The target is ferrous iron transport protein A from Pseudomonadota: MSASNYFRLSALPLNVKCRVAKFGAVPDEEIRRLRDLGLYRGSVASIIASVEEGPLLVAVGDARIAINREIAAEIKVLQTS

The starting antibody Fv, with heavy (HC) and light (LC) chains each numbered sequentially: VH: QVQLQESGPGLVKPSETLSLTCTVSGFSISKYHWHWVRQAPGKGLEWLGVIYLDGVTSYNTPFTSRLTISVDTSKNQFSLKLSSVTAADTAVYYCARAFGSLIDHWGQGTLVTVSS VL: EIVLTQSPDFQSVTPKEKVTITCRASQSVDNDLHWYQQKPDQSPKLLIKHATTLESGIPSRFSGSGSGTDFTLTINSLEAEDAATYYCQQSDSYPFTFGQGTKLEIK

This is the structural model for those sequences.
């Protein structure tokens, strides 16, 4: 098992809380957009909905953020439970 | 047979703009991200940048002021423009397909020579 | 930016011998480390993805190991067609970076 236990946000089941550990291969402008919406390193998040072939709906506190699946796959998280 | 094909002028004058197009055929581009990588003669591979289908890009640091990558989804094409070229930009230029962050297919490459 | 340092830069190898190529990352890239083979006058070809997973269609004599900062590509019984330059590449973060390459030649 790897010394790092990061998960890709896109791989978590619905309604599982996680904490953003780092952004992997995500363009800087997407990192800024997500930060402005409340999703940044240290944020607690969960996937609350998934649209087939479409974006993930991610809850961060009271906010709901639509995130492209390809971007979500590069958001590295730790499971909090 | 050929799924990724680079095209463009093979000779570019110093200070001008290098312009290349990658044409994708034989599969849908909707699940992939598109990269450019170059290789100077006898040298290693150098990543230039990536474009996502929504037009978002990321460029390698030395190229942020000179490089533009764009996509035309209606034509299954993506393009590279590198301005203000010098002899140091002489290289084989590859377009490449990535699934997620994994580059899994490469074009044949096209040599671009920058010369007076 | 993440620097990948390969070793050795060059190796002349007898057929059927075991070959080991290493790649060291300047910081952890987890398992986001991939290996490519580039034969003369050809495009790179993916060999090993995510440090250890053999790409479809690649002979089983190729294997990859490691995680974090230290990675190894192994060719268990070298064949003549394996003469090529080998690159490691990280996709942990932008910018993507490659190792400087390891050229294998056949004695």
């Amino acid at each position: 098992m790897s010394a790092s236990n990061y998960f890709r946000l896109s791989a978590l089941p619905l309604n599982v809380k996680c904490r953003v550990a780092k952004f992997g291969a995500v363009p800087d402008e997407e990192i800024r957009r997500l930060r402005d919406l409340g999703l940044y390193r240290g944020s607690v998040a969960s996937i609350i909905a998934s649209v087939e072939e479409g974006p993930l709906l991610v809850a961060v506190g009271d906010a709901r953020i639509a995130i492209n699946r390809e971007i979500a796959a590069e958001i590295k998280v730790l499971q909090t439970s | 047979q050929v799924q990724l094909q680079e095209s463009g002028p093979g000779l570019v004058k110093p200070s001008e703009t290098l312009s290349l197009t990658c044409t994708v055929s034989g599969f849908s581009i909707s699940k992939y991200h598109w990269h450019w990588v170059r290789q100077a003669p006898g040298k290693g591979l150098e990543w230039l940048g990536v474009i996502y289908l929504d037009g978002v890009t990321s460029y390698n640091t030395p190229f942020t002021s000179r490089l533009t990558i764009s996509v035309d989804t209606s034509k299954n094409q993506f393009s590279l423009k590198l301005s203000s070229v010098t002899a140091a930009d002489t290289a084989v230029y590859y377009c490449a397909r990535a699934f997620g962050s994994l580059i899994d297919h490469w074009g044949q490459g096209t040599l671009v020579t920058v010369s007076s | 930016e993440i620097v990948l340092t390969q070793s050795p830069d060059f190796q002349s190898v007898t057929p059927k011998e075991k070959v080991t190529i290493t790649c060291r990352a300047s910081q952890s890239v987890d398992n986001d480390l991939h290996w490519y083979q580039q034969k003369p006058d050809q495009s790179p070809k993916l060999l090993i993805k995510h440090a250890t997973t053999l790409e479809s269609g690649i002979p089983s004599r190729f294997s990859g190991s490691g995680s974090g900062t230290d990675f190894t590509l192994t060719i268990n019984s070298l064949e003549a067609e394996d003469a090529a330059t080998y690159y490691c590449q990280q996709s942990d973060s932008y910018p993507f970076t490659f190792g400087q390459g390891t050229k294998l030649e056949i004695k």

Nothing here comes from an assay; every structure and every effect on binding is a model's prediction.

Q: Does LC p.Asp92Tyr send predicted binding up or down, or leave it flat?

A: Down, sharply. LC Asp92 forms salt bridges with target Lys22 and Lys76, and its backbone hydrogen-bonds to that of target Ala25. With tyrosine, no reliable complex emerges, perhaps because the bulky ring fits poorly beside the lysines. The starting design remains the reference, the best design so far, on which each trial is built and against which it is judged.

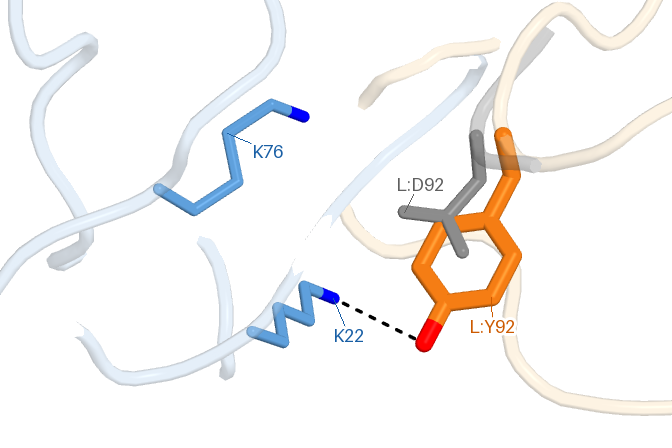
LC p.Asp92Tyr, with the old side chain in gray, the new one in orange, and target Lys22 and Lys76 in blue. Each close-up shows one of several predicted models, with close polar atoms joined by dashes; only those that persist from model to model count as bonds in the text.

Q: Is HC p.Ser58Thr predicted to bind better or worse than the reference?

A: Far worse. HC Ser58 rests against target Pro27, and the threonine variant cannot be placed with confidence. Threonine keeps the hydroxyl but adds a methyl close to the backbone, which suggests there is little room for branching. Serine stays.

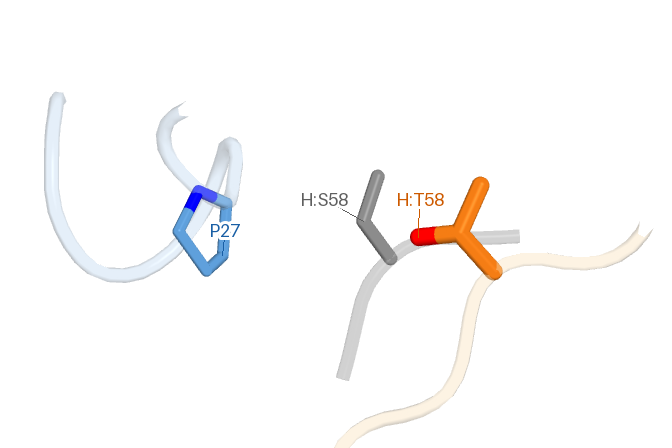
HC p.Ser58Thr beside target Pro27.

Q: Does the LC p.Tyr94Trp variant gain or lose modelled affinity?

A: It loses affinity. LC Tyr94 lies along the target loop formed by Ala25, Val26 and Pro27, whereas tryptophan leaves the binding mode uncertain. The larger double ring may match this short stretch less well, and tyrosine is retained.

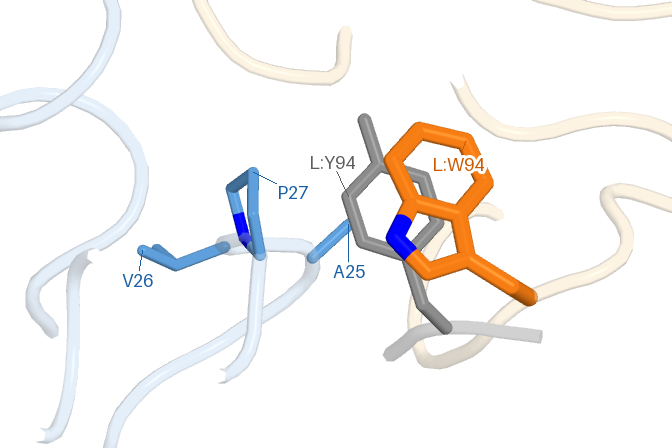
LC p.Tyr94Trp with target Ala25, Val26 and Pro27.

Q: Does LC p.Ser93Gly compromise predicted binding?

A: No, it is about the same. Both serine and glycine only graze target Gly24 and Ala25, so this side chain appears to contribute little. With no clear gain, the substitution is not carried forward.

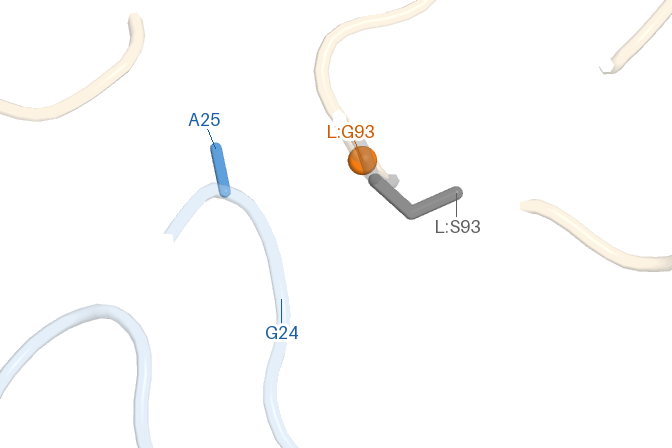
LC p.Ser93Gly near target Gly24 and Ala25.

Q: Up, down or flat: how does HC p.Gly100Ala affect computed binding?

A: Up. HC Gly100 only brushes target Glu74, while alanine makes a backbone hydrogen bond to target Glu70, and neighbouring HC Phe99 now packs against that same glutamate. Alanine allows fewer backbone conformations than glycine, so it may hold CDR-H3 in a shape that suits the target helix. This variant becomes the reference.

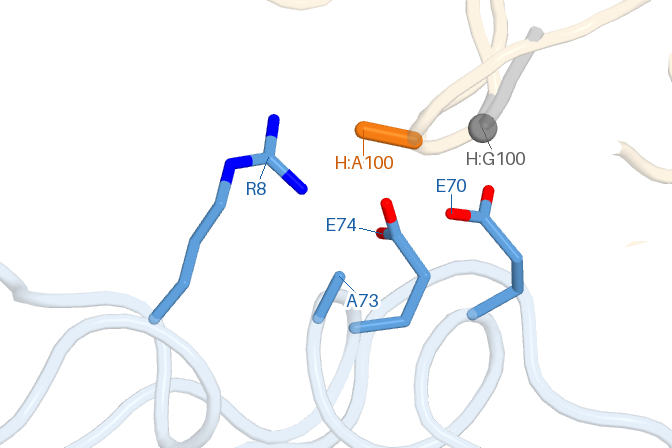
HC p.Gly100Ala with target Arg8, Glu70, Ala73 and Glu74.

Q: Does HC p.Ser101Asp leave expected binding better or worse?

A: Much worse. HC Ser101 lies against target Glu74 and hydrogen-bonds to it; the aspartate variant has no dependable placement. The likely cause is that a hydrogen-bond donor gives way to a negative charge, right beside another carboxylate. Serine is kept.

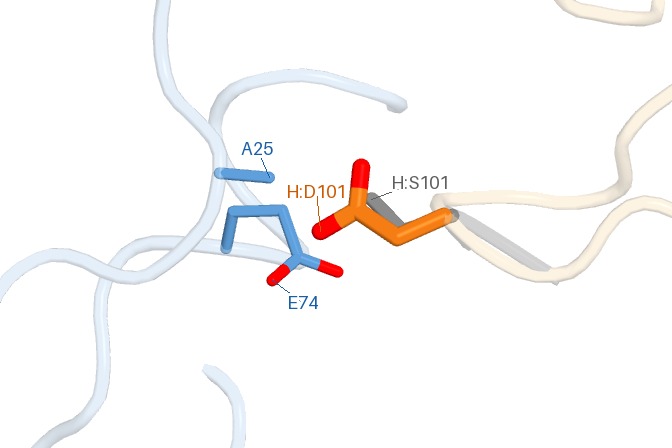
HC p.Ser101Asp laid onto the earlier design's pose, with target Ala25 and Glu74.

Q: Compared with the reference, does HC p.Tyr52Phe gain or lose predicted affinity?

A: It loses a great deal. HC Tyr52 packs against target Pro27, Glu70 and Ile71, linking the loop to the helix, and phenylalanine yields no convincing complex. Only the hydroxyl is removed. The tyrosine hydrogen-bonds to the backbone of target Ala25 in the starting design, but that bond is not evident in the current reference, so the contacts do not fully explain the drop. Tyrosine stays.

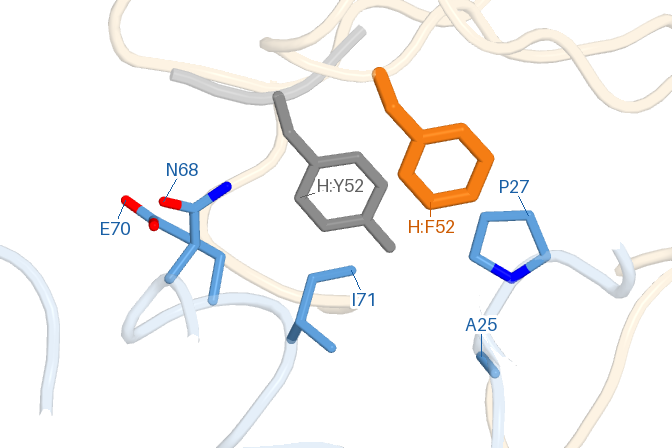
HC p.Tyr52Phe among target Ala25, Pro27, Asn68, Glu70 and Ile71.

Q: Is modelled binding compromised by LC p.Asp30Glu?

A: Yes, it is compromised. Glutamate preserves the salt bridge that LC Asp30 makes with target Lys22 and adds packing against target Tyr6, while LC Asp32 picks up a salt bridge with target Arg8. These contacts do not account for the loss: a busier interface need not be a better one. Aspartate is retained.

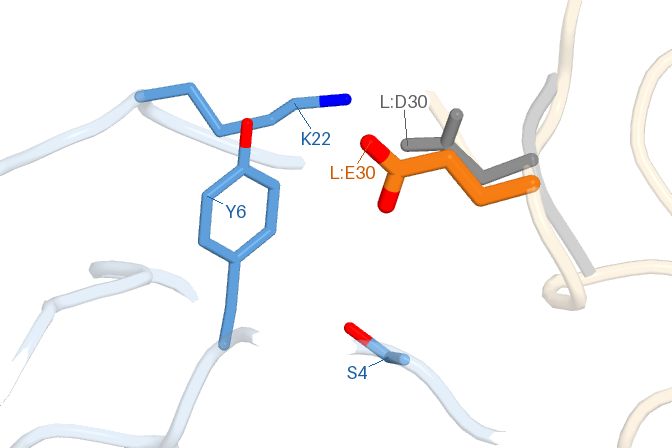
LC p.Asp30Glu with target Ser4, Tyr6 and Lys22.

Q: With LC p.Phe96Trp, is predicted binding up, down or flat?

A: Down, by a wide margin. LC Phe96 sits against target Ala25, and the model cannot settle on a complex for tryptophan. As at LC position 94, a larger ring may crowd the target loop. The reference is unchanged.

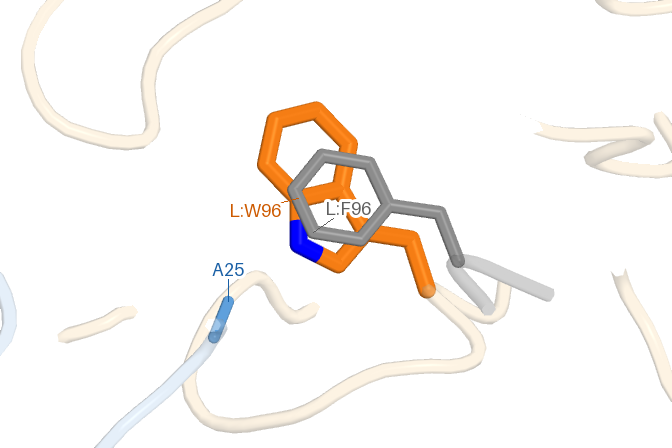
LC p.Phe96Trp beside target Ala25.

Q: Is HC p.Asp54Ser expected to bind better or worse than the reference?

A: Neither; the two look about equal. HC Asp54 skims target Asn68, and serine has no consistent partner. Elsewhere, HC Val56 gains packing with target Glu29, HC Ser101 a backbone hydrogen bond to target Glu74, and LC Asp32 a salt bridge with target Arg8. Meanwhile target Glu70 loses its hydrogen bond from HC His33 and its packing with HC Tyr52, and HC Ser58 leaves target Pro27. These shifts may cancel out, and aspartate stays.

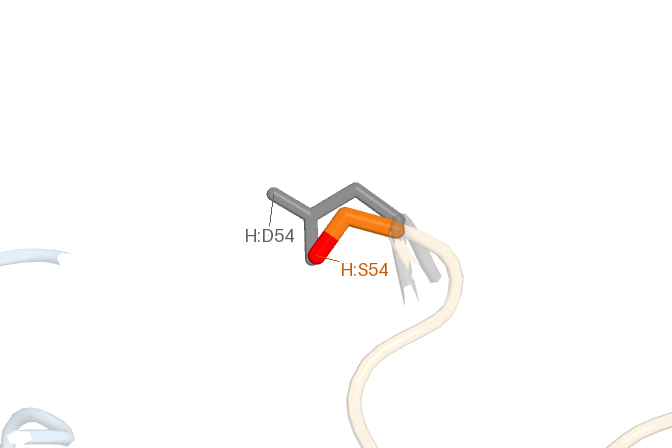
HC p.Asp54Ser, with the old binder laid onto the new pose and no target residue close enough to draw.

Q: Does HC p.Lys31Arg gain or lose computed affinity?

A: Neither; it is conserved. Both residues form a salt bridge with target Glu53, so either positive side chain seems to serve. The reference keeps lysine.

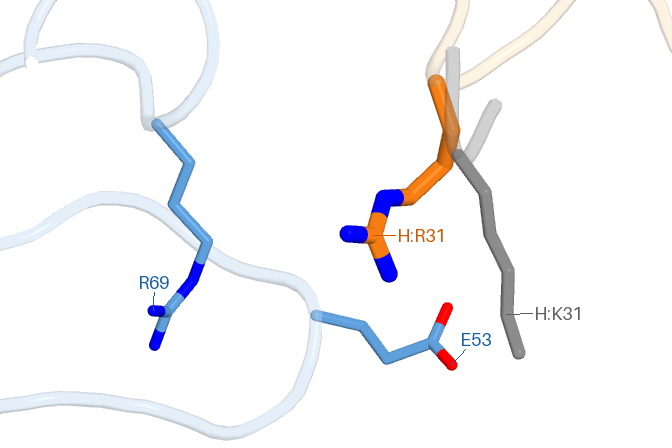
HC p.Lys31Arg with target Glu53 and Arg69.

Q: Does HC p.Val56Ile compromise binding in the model?

A: It doesn't; predicted binding strengthens. HC Val56 contacts target Pro27, and isoleucine keeps that contact while reaching target Ile71. HC Asp54 also gains a hydrogen bond to target Asn68. The extra carbon plausibly fills a hydrophobic space between loop and helix. Isoleucine joins HC Ala100 in the reference.

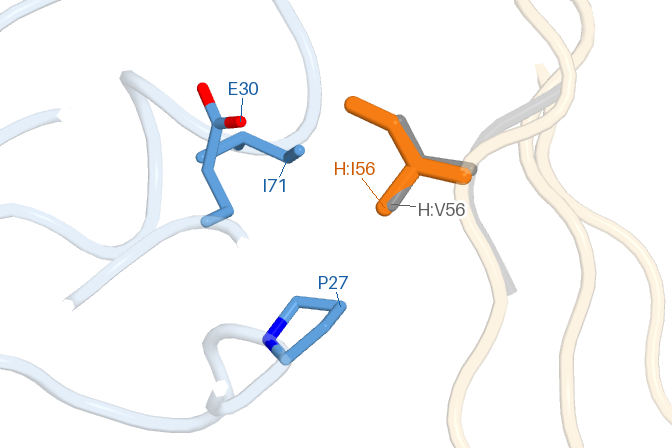
HC p.Val56Ile with target Pro27, Glu30 and Ile71.

Q: Up, down or flat: what does HC p.His33Val do to predicted binding?

A: Up. HC His33 both packs against and hydrogen-bonds to target Glu70. Valine keeps only the packing, and HC Ser101 stops packing against target Glu74. Lost contacts cannot by themselves explain a gain, though a compact side chain may fit more easily against the helix. Valine is carried into the reference.

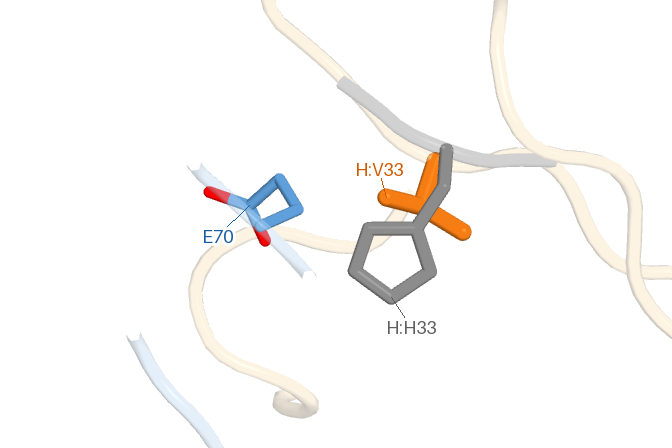
HC p.His33Val beside target Glu70.

Q: Does HC p.Tyr52Glu leave modelled binding better or worse?

A: Far worse. Where HC Tyr52 covers target Pro27, Glu70 and Ile71, glutamate gives no trustworthy arrangement. It removes the aromatic surface and would put a negative charge near target Glu70, and both changes probably hurt. The substitution is dropped.

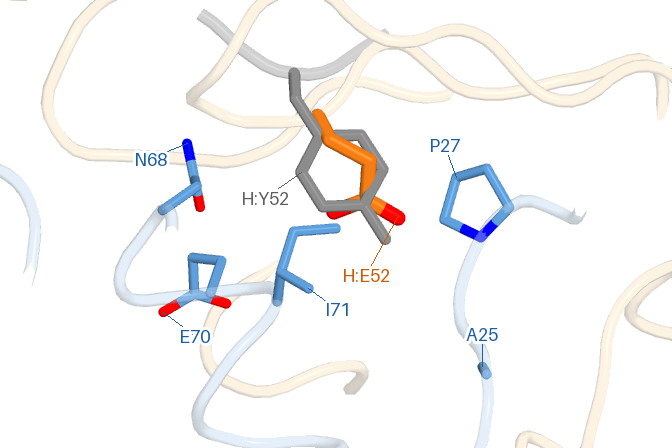
HC p.Tyr52Glu laid onto the earlier design's pose, with target Ala25, Pro27, Asn68, Glu70 and Ile71.

Q: Is LC p.Asp92Gln predicted to gain or lose affinity?

A: Neither; it holds about level. Glutamine gives up the salt bridge to target Lys22 but keeps the backbone hydrogen bond with target Ala25. The charge therefore looks dispensable, which points to size or shape as the trouble with tyrosine here. Aspartate remains in the reference.

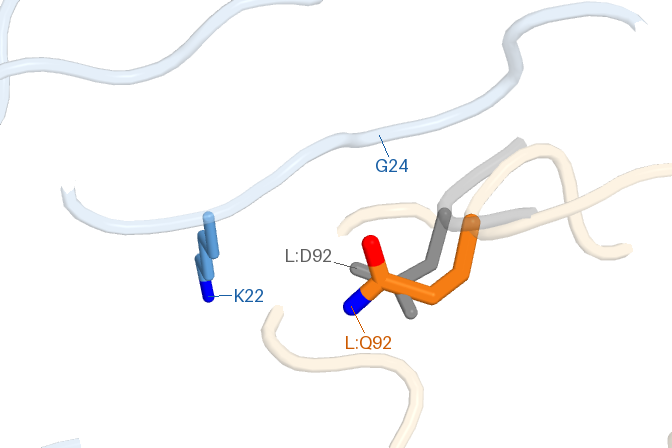
LC p.Asp92Gln with target Lys22 and Gly24.

Q: Does HC p.Ser58Met compromise expected binding?

A: Yes, it weakens it. Methionine touches target Pro27, as serine does, and extends to target Asp28, so the contacts offer no clear cause. Both larger residues tried here lose, branched threonine more than flexible methionine, suggesting a tight space. Serine is kept.

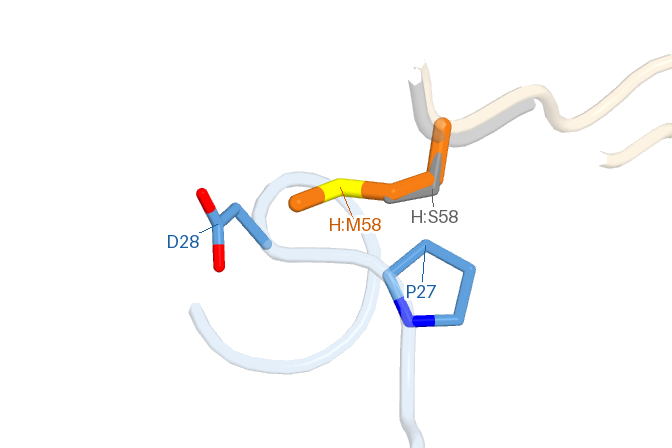
HC p.Ser58Met with target Pro27 and Asp28.

Q: Does HC p.Tyr52Val move computed binding up or down, or leave it flat?

A: Down. Valine still packs against target Pro27 and Ile71 but no longer reaches target Glu70, and a salt bridge gained between HC Lys31 and target Glu53 does not compensate. Shorter reach may contribute, yet valine fares less badly than phenylalanine, so size alone cannot explain this position. Tyrosine stays.

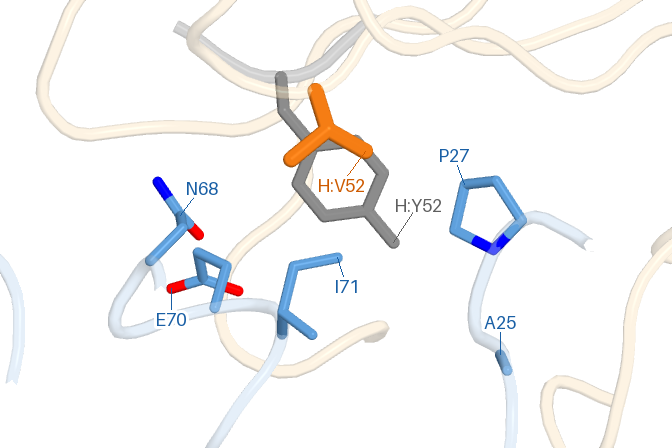
HC p.Tyr52Val among target Ala25, Pro27, Asn68, Glu70 and Ile71.

Q: Is predicted binding better or worse with LC p.Ser93Met?

A: Neither; it looks about equal. Like serine, methionine makes only glancing contact with target Ala25, although HC Ser101 regains packing against target Glu74. Tolerance of both glycine and methionine suggests a side chain with little role at the interface. The reference stands.

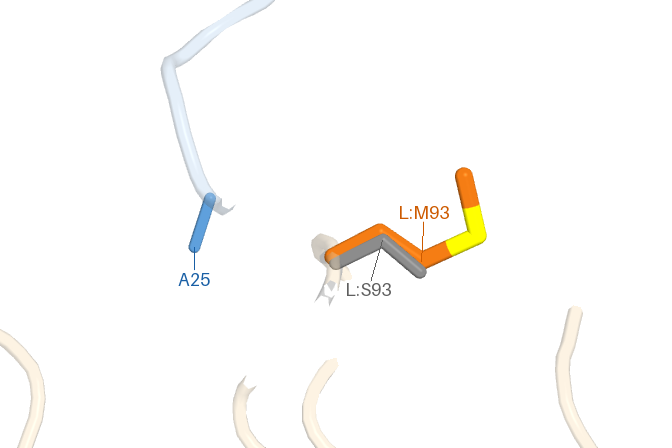
LC p.Ser93Met near target Ala25.

The best design overall is HC p.His33Val + HC p.Val56Ile + HC p.Gly100Ala, predicted to bind far better than the start: VH: QVQLQESGPGLVKPSETLSLTCTVSGFSISKYVWHWVRQAPGKGLEWLGVIYLDGITSYNTPFTSRLTISVDTSKNQFSLKLSSVTAADTAVYYCARAFASLIDHWGQGTLVTVSS VL: EIVLTQSPDFQSVTPKEKVTITCRASQSVDNDLHWYQQKPDQSPKLLIKHATTLESGIPSRFSGSGSGTDFTLTINSLEAEDAATYYCQQSDSYPFTFGQGTKLEIK

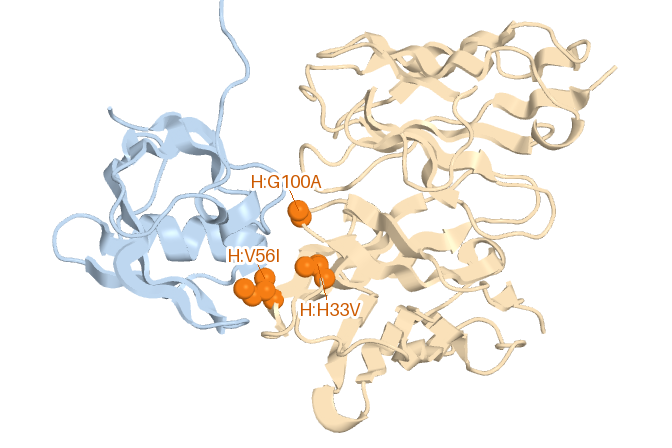
The final complex, with the target in pale blue, the binder in pale orange, and side chains that differ from the start as orange spheres.

The predictions favor a binder that fits closely around the target's Ala25 to Pro27 loop and the helix bearing Glu70, Ile71 and Glu74. At the loop, they prefer LC Tyr94 and LC Phe96 to tryptophan, and small HC Ser58 to bulkier residues. Between loop and helix, they favor tyrosine specifically at HC 52 and isoleucine over valine at HC 56, although the isoleucine's contact with target Ile71 is not consistently seen. Against the helix, compact HC Val33, aromatic HC Phe99 and the backbone of HC Ala100 engage target Glu70, while neutral, polar HC Ser101 hydrogen-bonds to target Glu74.

Target Lys22 and Lys76 are met by LC Asp30 and LC Asp32, respectively. LC 92 supplies a backbone hydrogen bond to target Ala25 and can be aspartate or glutamine. HC 31, HC 54 and LC 93 tolerate the substitutions tried, without benefit. The predictions argue against acidic residues at HC 52 or HC 101, near the target's glutamates, as well as against a longer acid at LC 30, tyrosine at LC 92, and larger rings along the target loop.